Fitting a minibinder to an FeS cluster biogenesis protein

This site poses a mixed chemical problem. Hydrophobic side chains and exposed strand backbone lie beside a helix rich in charges, so a binder has to cover greasy surface while offering partners to the polar groups around it. The target is an FeS cluster biogenesis domain-containing protein from Chloroflexota, and the binder is a 63-residue minibinder built largely from strands.

Target sequence: MFTVTEEAKQELKRIYDSRSLDVGMYLRLAIPPVWTGYGDFGIVIDSEQEGDISVLFQDQKVLILEGRITTQISNSVLDFKETPDGNRFTLDVF

Starting binder: GEEEEEPFIFEWRGKWYRARRVKESYIKKNGRRVTYYYYEFEPIDGEDDYPFAMYFIEVRANQ

The predicted pose of the binder on its target:
């Protein structure tokens, strides 16, 4: 089950609100190319596509992702955590 | 001590991009400072028919 914590939803909403995105644009959880070495997933600005799953927070669509990706992360938690070096989104896949 | 991170190049959905790391901070209503990093994506091919900056927020898998 893919779960997004309230802390992550709050930060996604803040980013969305602060960026003044064009109509039809959202934050998307996506698989970046693995050749980069910068982790397995990212959050990008993108348009909504058919087959996307939406994550809502306070009736706002704060994150979209392709339905097929949920199979790859079917047991995972997206969170937003403080670290000594600053705050980070984390995706824990079990 | 933050390490400098070189820009990197990648292909996504048939287009090539250069990514640069950006540091941003803000203050929450409770007074706590939040500092985080994201990436701005700049198309490489010189074609700019969608003038928005794309960015990548680093997400780490623990598997």
């Amino acid at each position: 089950m893919f779960t997004v914590t309230e802390e992550a939803k709050q930060e996604l909403k803040r980013i969305y609100d602060s960026r003044s995105l064009d109509v039809g644009m959202y934050l998307r959880l996506a698989i970046p190319p693995v050749w980069t070495g910068y982790g397995d997933f990212g959050i990008v600005i993108d348009s909504e596509q058919e087959g996307d799953i939406s994550v809502l927070f306070q009736d706002q669509k704060v994150l979209i992702l392709e339905g097929r990706i949920t199979t790859q992360i079917s047991n995972s938690v997206l969170d937003f955590k403080e670290t000594p070096d600053g705050n980070r989104f984390t995706l824990d896949v079990f | 001590g933050e390490e400098e991170e070189e820009p990197f190049i990648f292909e996504w959905r048939g287009k090539w991009y250069r990514a640069r790391r950006v540091k941003e901070s803000y203050i929450k209503k409770n007074g706590r400072r939040v500092t985080y990093y994201y990436y701005e994506f700049e198309p490489i091919d010189g074609e700019d028919d969608y003038p928005f900056a794309m960015y990548f927020i680093e997400v780490r898998a623990n598997q």

Every structure and binding outcome here comes from computation, not measurement. Each candidate changes the binder and is compared with the reference, the best design so far, beginning with the starting binder.

The first candidate changes E to K at position 5, F to L at 8 and F to Y at 41. Together these are predicted to be affinity-neutral. L8 rests against target Y38 as the phenylalanine did, Y41 only grazes that residue, and loop position 5 stays out of contact.

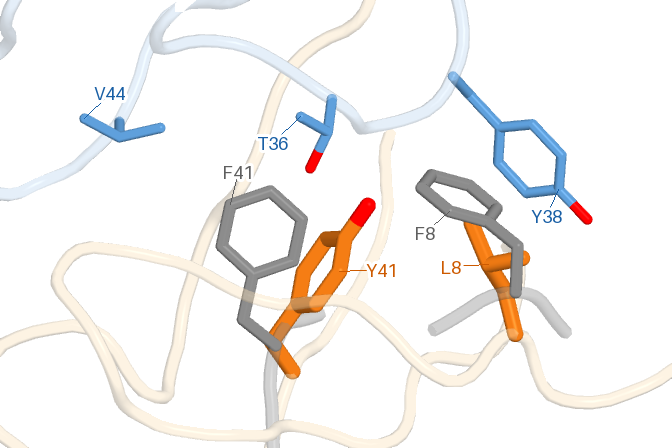
F to L at 8 and F to Y at 41 near target T36, Y38 and V44, with old side chains gray, new ones orange and target residues blue. In every panel, a dashed line is a polar contact in that particular model; some don't hold up in repeat predictions, and the text doesn't count them.

Carrying F to P at 8, Y to V at 36 and Y to F at 55, the binder is expected to attach about as firmly. P8 leaves target Y38, and V36 gives up a hydrogen bond to target R14. F55 loses the hydrogen bond to target R19 but packs against I15 and F89 and pairs its backbone with I43, which may compensate.

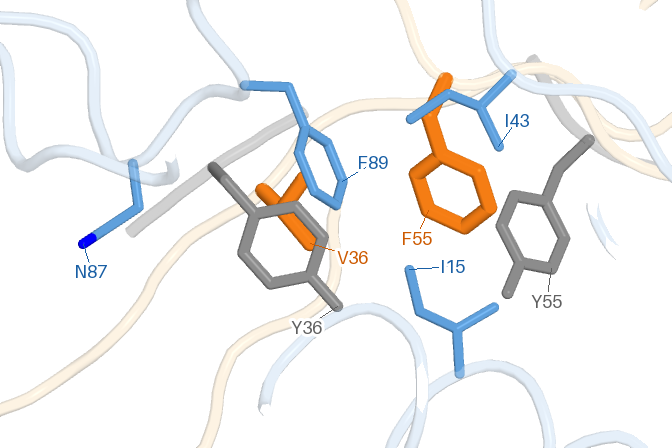
Y to F at 55 and Y to V at 36, with target I15, I43, N87 and F89.

Swapping in Y to K at 36 alone leaves an equally good binder in the model. The lysine trades the hydrogen bond to target R14 for a salt bridge with E11 and packing on E11 and F80. It also brings a positive charge near R14, so gains and costs plausibly cancel.

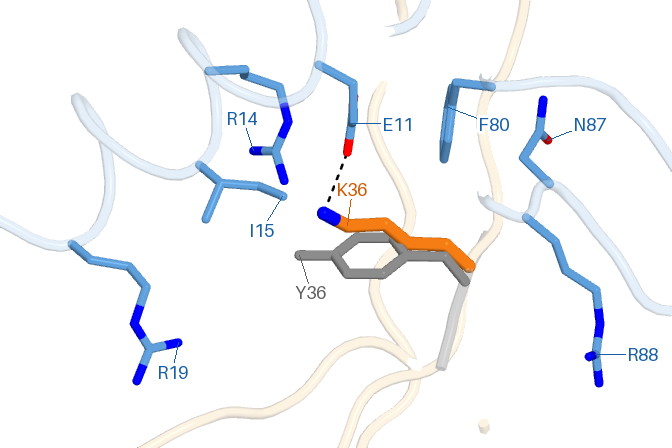
Y to K at 36 among target E11, R14, I15 and F80.

Changing E to Q at 11 and R to K at 21 is affinity-neutral by prediction. Binder position 11 only brushes the target around P33 either way. K21 avoids the arginine's like-charge approach to target R88, but binder N62 loses its hydrogen bond to target D92.

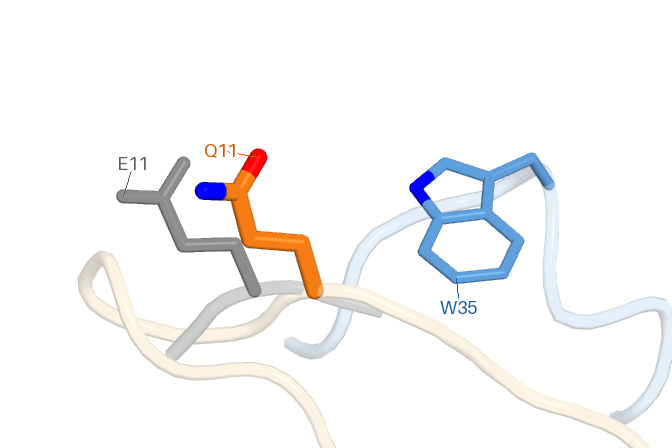
E to Q at 11 beside target W35.

With E to I at 2, E to D at 5 and Y to F at 26, the binder is predicted to hold less firmly. The model cannot place it reliably. Of the three original residues, only Y26 had steady contacts, packing against and hydrogen bonding to target E11 and R14. Its missing hydroxyl is a likely cause, though not an isolated one.

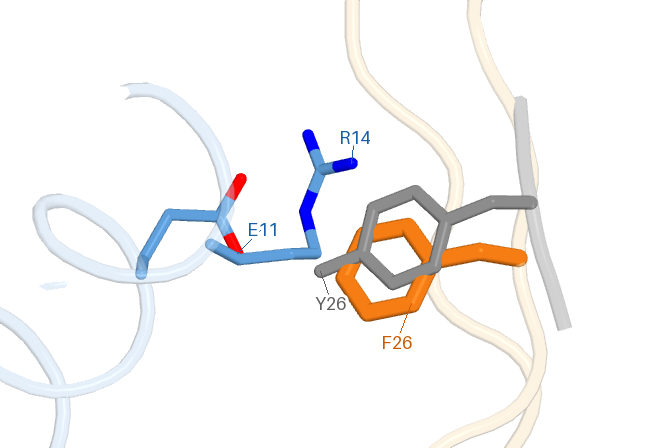
Y to F at 26 with target E11 and R14.

Substituting E to S at 2, F to D at 8 and Y to F at 55 gives a binder of about equal computed strength. Position 2 stays out of contact, and D8 lets go of target Y38. F55 again exchanges its hold on target R19 for contact with F89 and the I43 backbone, suggesting that this ring can manage without a hydroxyl.

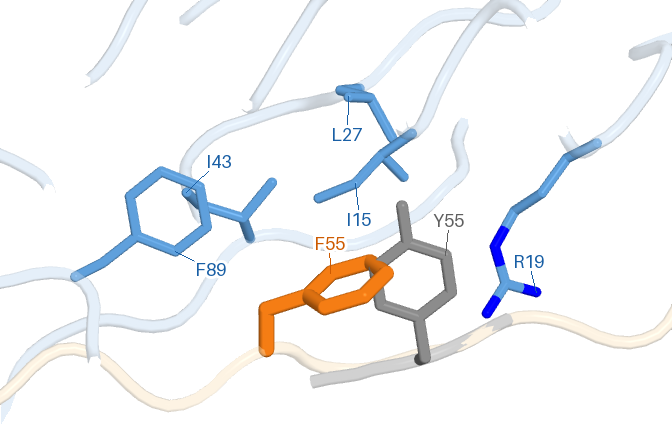
Y to F at 55 with target I15, R19, I43 and F89.

Next come Y to Q at 26 and N to S at 62, which together reduce predicted affinity. The pose is too uncertain to show new contacts. Glutamine lacks the ring that lay against target E11 and R14, and serine is shorter than the asparagine that bonded to target D92. Either could matter.

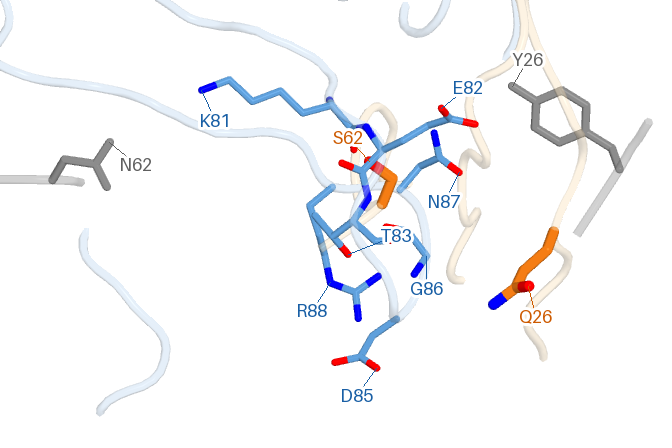
Y to Q at 26 and N to S at 62, overlaid on the reference pose, with target K81, E82, N87 and R88.

Carrying E to V at 24 and I to V at 57, the binder is predicted to attach far more firmly, and this becomes the reference. V24 makes only a glancing contact with target R14. The old I57 packed on target I43 and F89 and paired with the I43 backbone. V57 drops that pairing but nestles among F41, G42, I43, F89, T90 and L91. Binder E58 gains a salt bridge to target R88, and binder Y36 gains packing on target E11 and N87. The smaller valine may let the chain seat better, but the two changes share the credit.

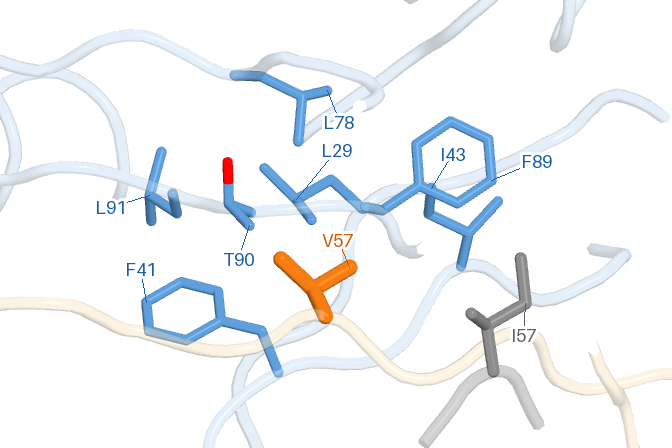
I to V at 57 among target F41, I43, F89, T90 and L91.

Swapping in A to R at 61 leaves modelled binding about as strong. Both residues merely skim target V93, so the added charge appears to find no partner.

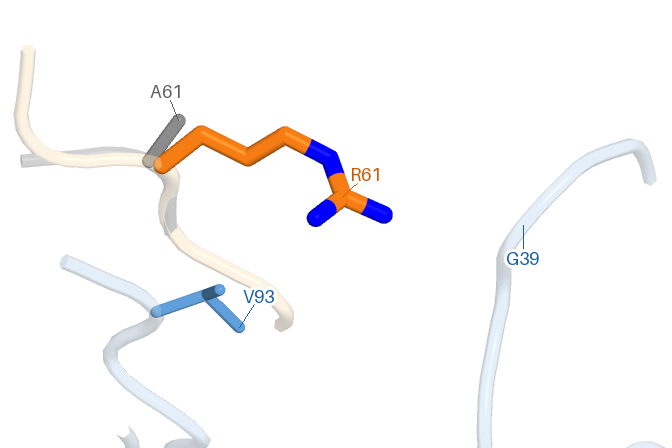
A to R at 61 near target G39 and V93.

The change of E to P at 58 is predicted to reduce affinity sharply. E58 formed a salt bridge with target R88 and backbone hydrogen bonds with F89 and L91, while P58 hardly reaches R88. Proline has neither a charge nor a backbone NH, and here the strand pairing at this position disappears.

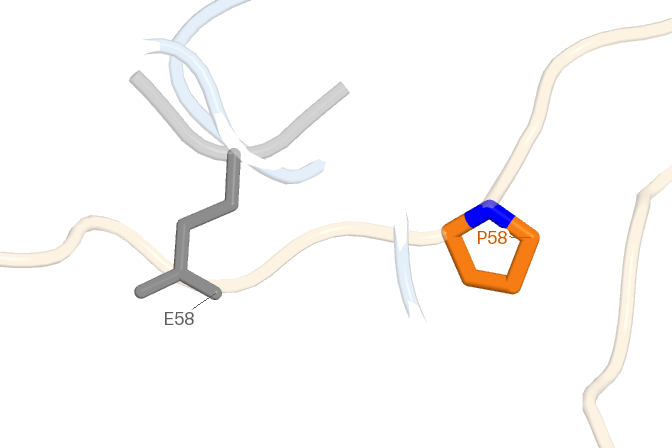
E to P at 58, with no target residue close enough to draw.

With V to E at 24, Y to I at 36 and E to P at 58, the binder is expected to attach less firmly. I36 packs on target F80 and F89 but cannot hydrogen bond to E11 and R14. P58 loses the target R88 salt bridge, though it keeps a backbone bond to L91. That bond and a new salt bridge from E24 to target R14 may explain why the drop is smaller than with proline alone.

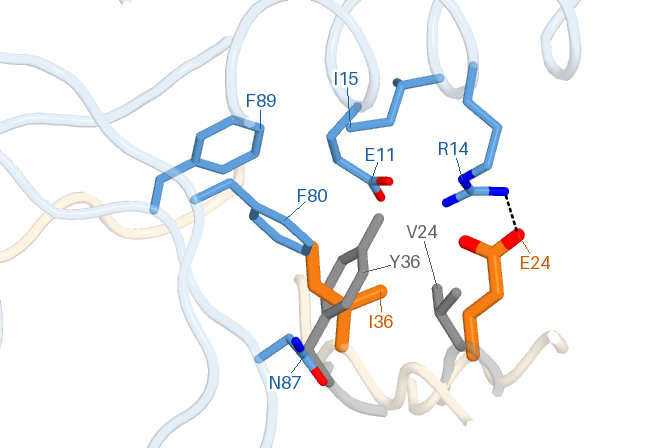
Y to I at 36 and V to E at 24, with target E11, R14, F80 and F89.

Introducing Y to I at 36 by itself leaves a far weaker binder by prediction. In this reference, the tyrosine packs on target E11, F80 and N87 and hydrogen bonds to E11 and R14. Isoleucine offers only hydrophobic contact with F80 and F89.

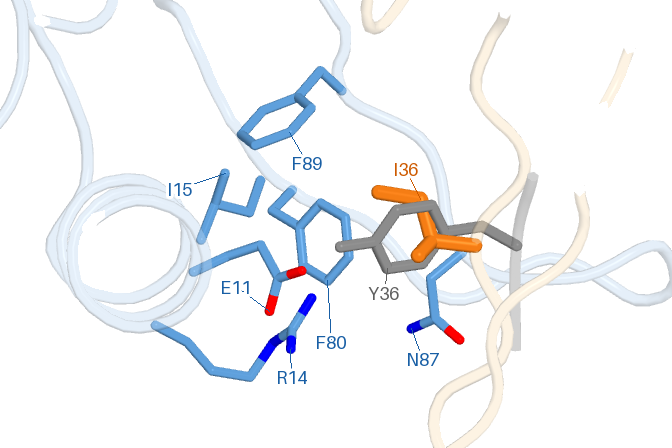
Y to I at 36 with target E11, R14, F80, N87 and F89.

The Y to L change at 36 is affinity-reducing in the model. Leucine retains only the packing on target F80. Valine and lysine were tolerated here in the starting background, so the tyrosine seems to matter more once it is seated against target E11 as well as R14.

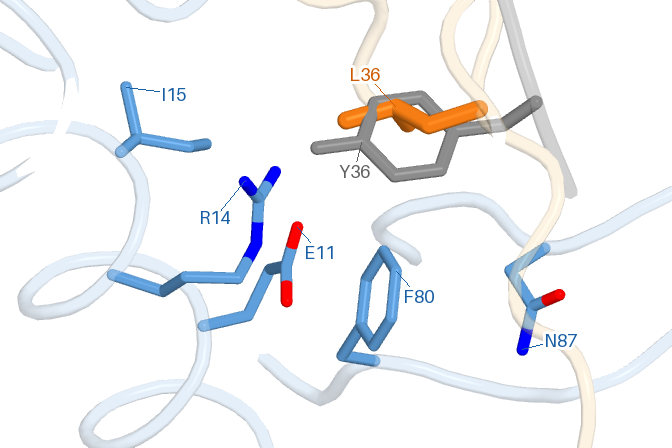
Y to L at 36 with target E11, R14, F80 and N87.

Carrying W to E at 12, the binder is predicted to attach more firmly, and it becomes the reference. The tryptophan, which touched target V44 at the start, had no steady contact by this stage. The glutamate only grazes target V34 and W35, so the contacts do not explain the gain.

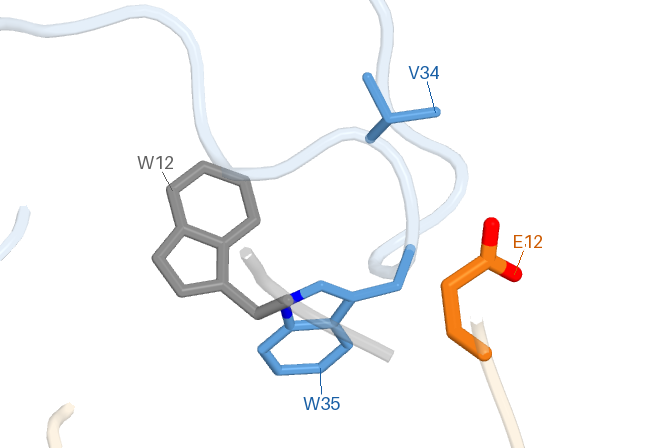
W to E at 12 near target V34 and W35.

Swapping in K to R at 28, Y to F at 50 and F to P at 56 leaves a stronger predicted binder, which takes over as the reference. The lysine paired with target E7, whereas arginine's broader charged group bridges E7 and E11. Position 50 stays out of contact, and P56 trades packing on target Y38 for a light touch on F41 and F89. Binder Y55 and R60 gain packing on target R19 and K81, respectively. The added salt bridge is an appealing explanation, but its effect is not isolated.

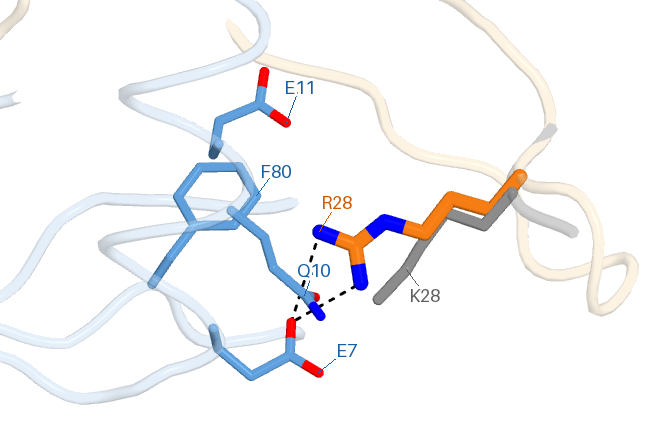
K to R at 28 with target E7, Q10, E11 and F80.

Changing K to R at 23 and E to P at 58 is computed to be affinity-neutral. Position 23 makes no steady contact either way. P58 gives up the salt bridge to target R88 and the backbone bond to F89 but keeps the one to L91. Binder V57 gains contact with target L29, while binder Y26 loses its hydrogen bond to target R14. The contacts leave it unclear why proline is tolerated this time.

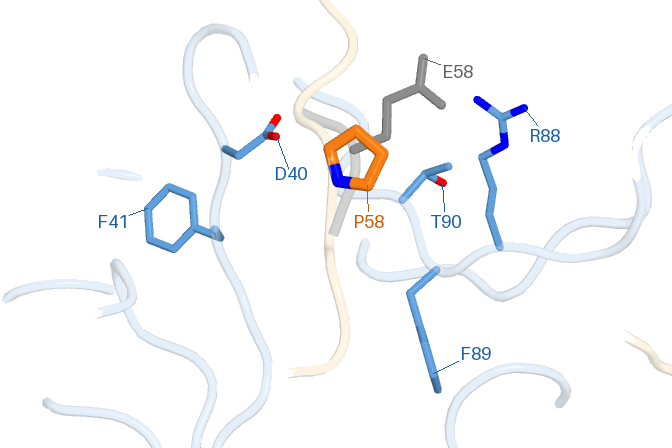
E to P at 58 with target F41, R88, F89 and T90.

The best design therefore carries W to E at 12, E to V at 24, K to R at 28, Y to F at 50, F to P at 56 and I to V at 57. Its modelled interface is confident, and it is predicted to bind far better than the start.

Final binder: GEEEEEPFIFEERGKWYRARRVKVSYIRKNGRRVTYYYYEFEPIDGEDDFPFAMYPVEVRANQ

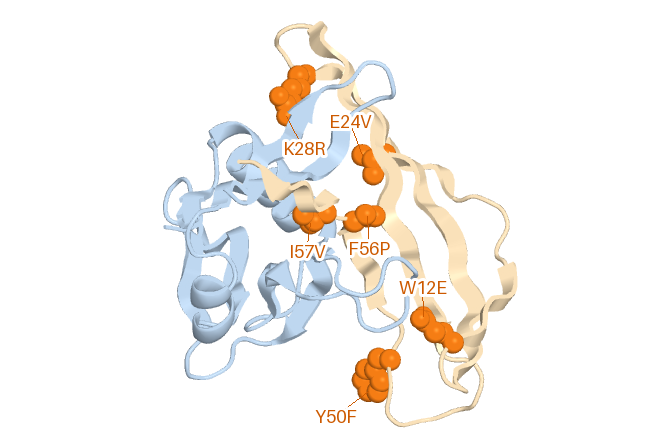
The final complex, with the target pale blue, the binder pale orange and side chains that differ from the start as orange spheres.

Along the target's helix, the predictions favor tyrosines at binder positions 26 and 36, whose rings pack while their hydroxyls can bond to target E11 and R14. They also favor a positive residue at 28 facing target E7 and E11, with arginine in the best design. Position 55 suits an aromatic ring against target I15, with or without a hydroxyl.

Along the target's strands, they favor a compact hydrophobic residue at binder position 57, among target F41, I43, F89 and L91. Glutamate at 58 complements target R88 and supports a backbone pairing with F89 and L91 that binder R60 and N62 extend to V93. Positions 8 and 61 appear permissive. The changes to avoid are aliphatic replacements for a well-seated Y36, probably any loss of Y26, and proline at 58, which ranges from tolerated to very costly depending on the rest of the binder.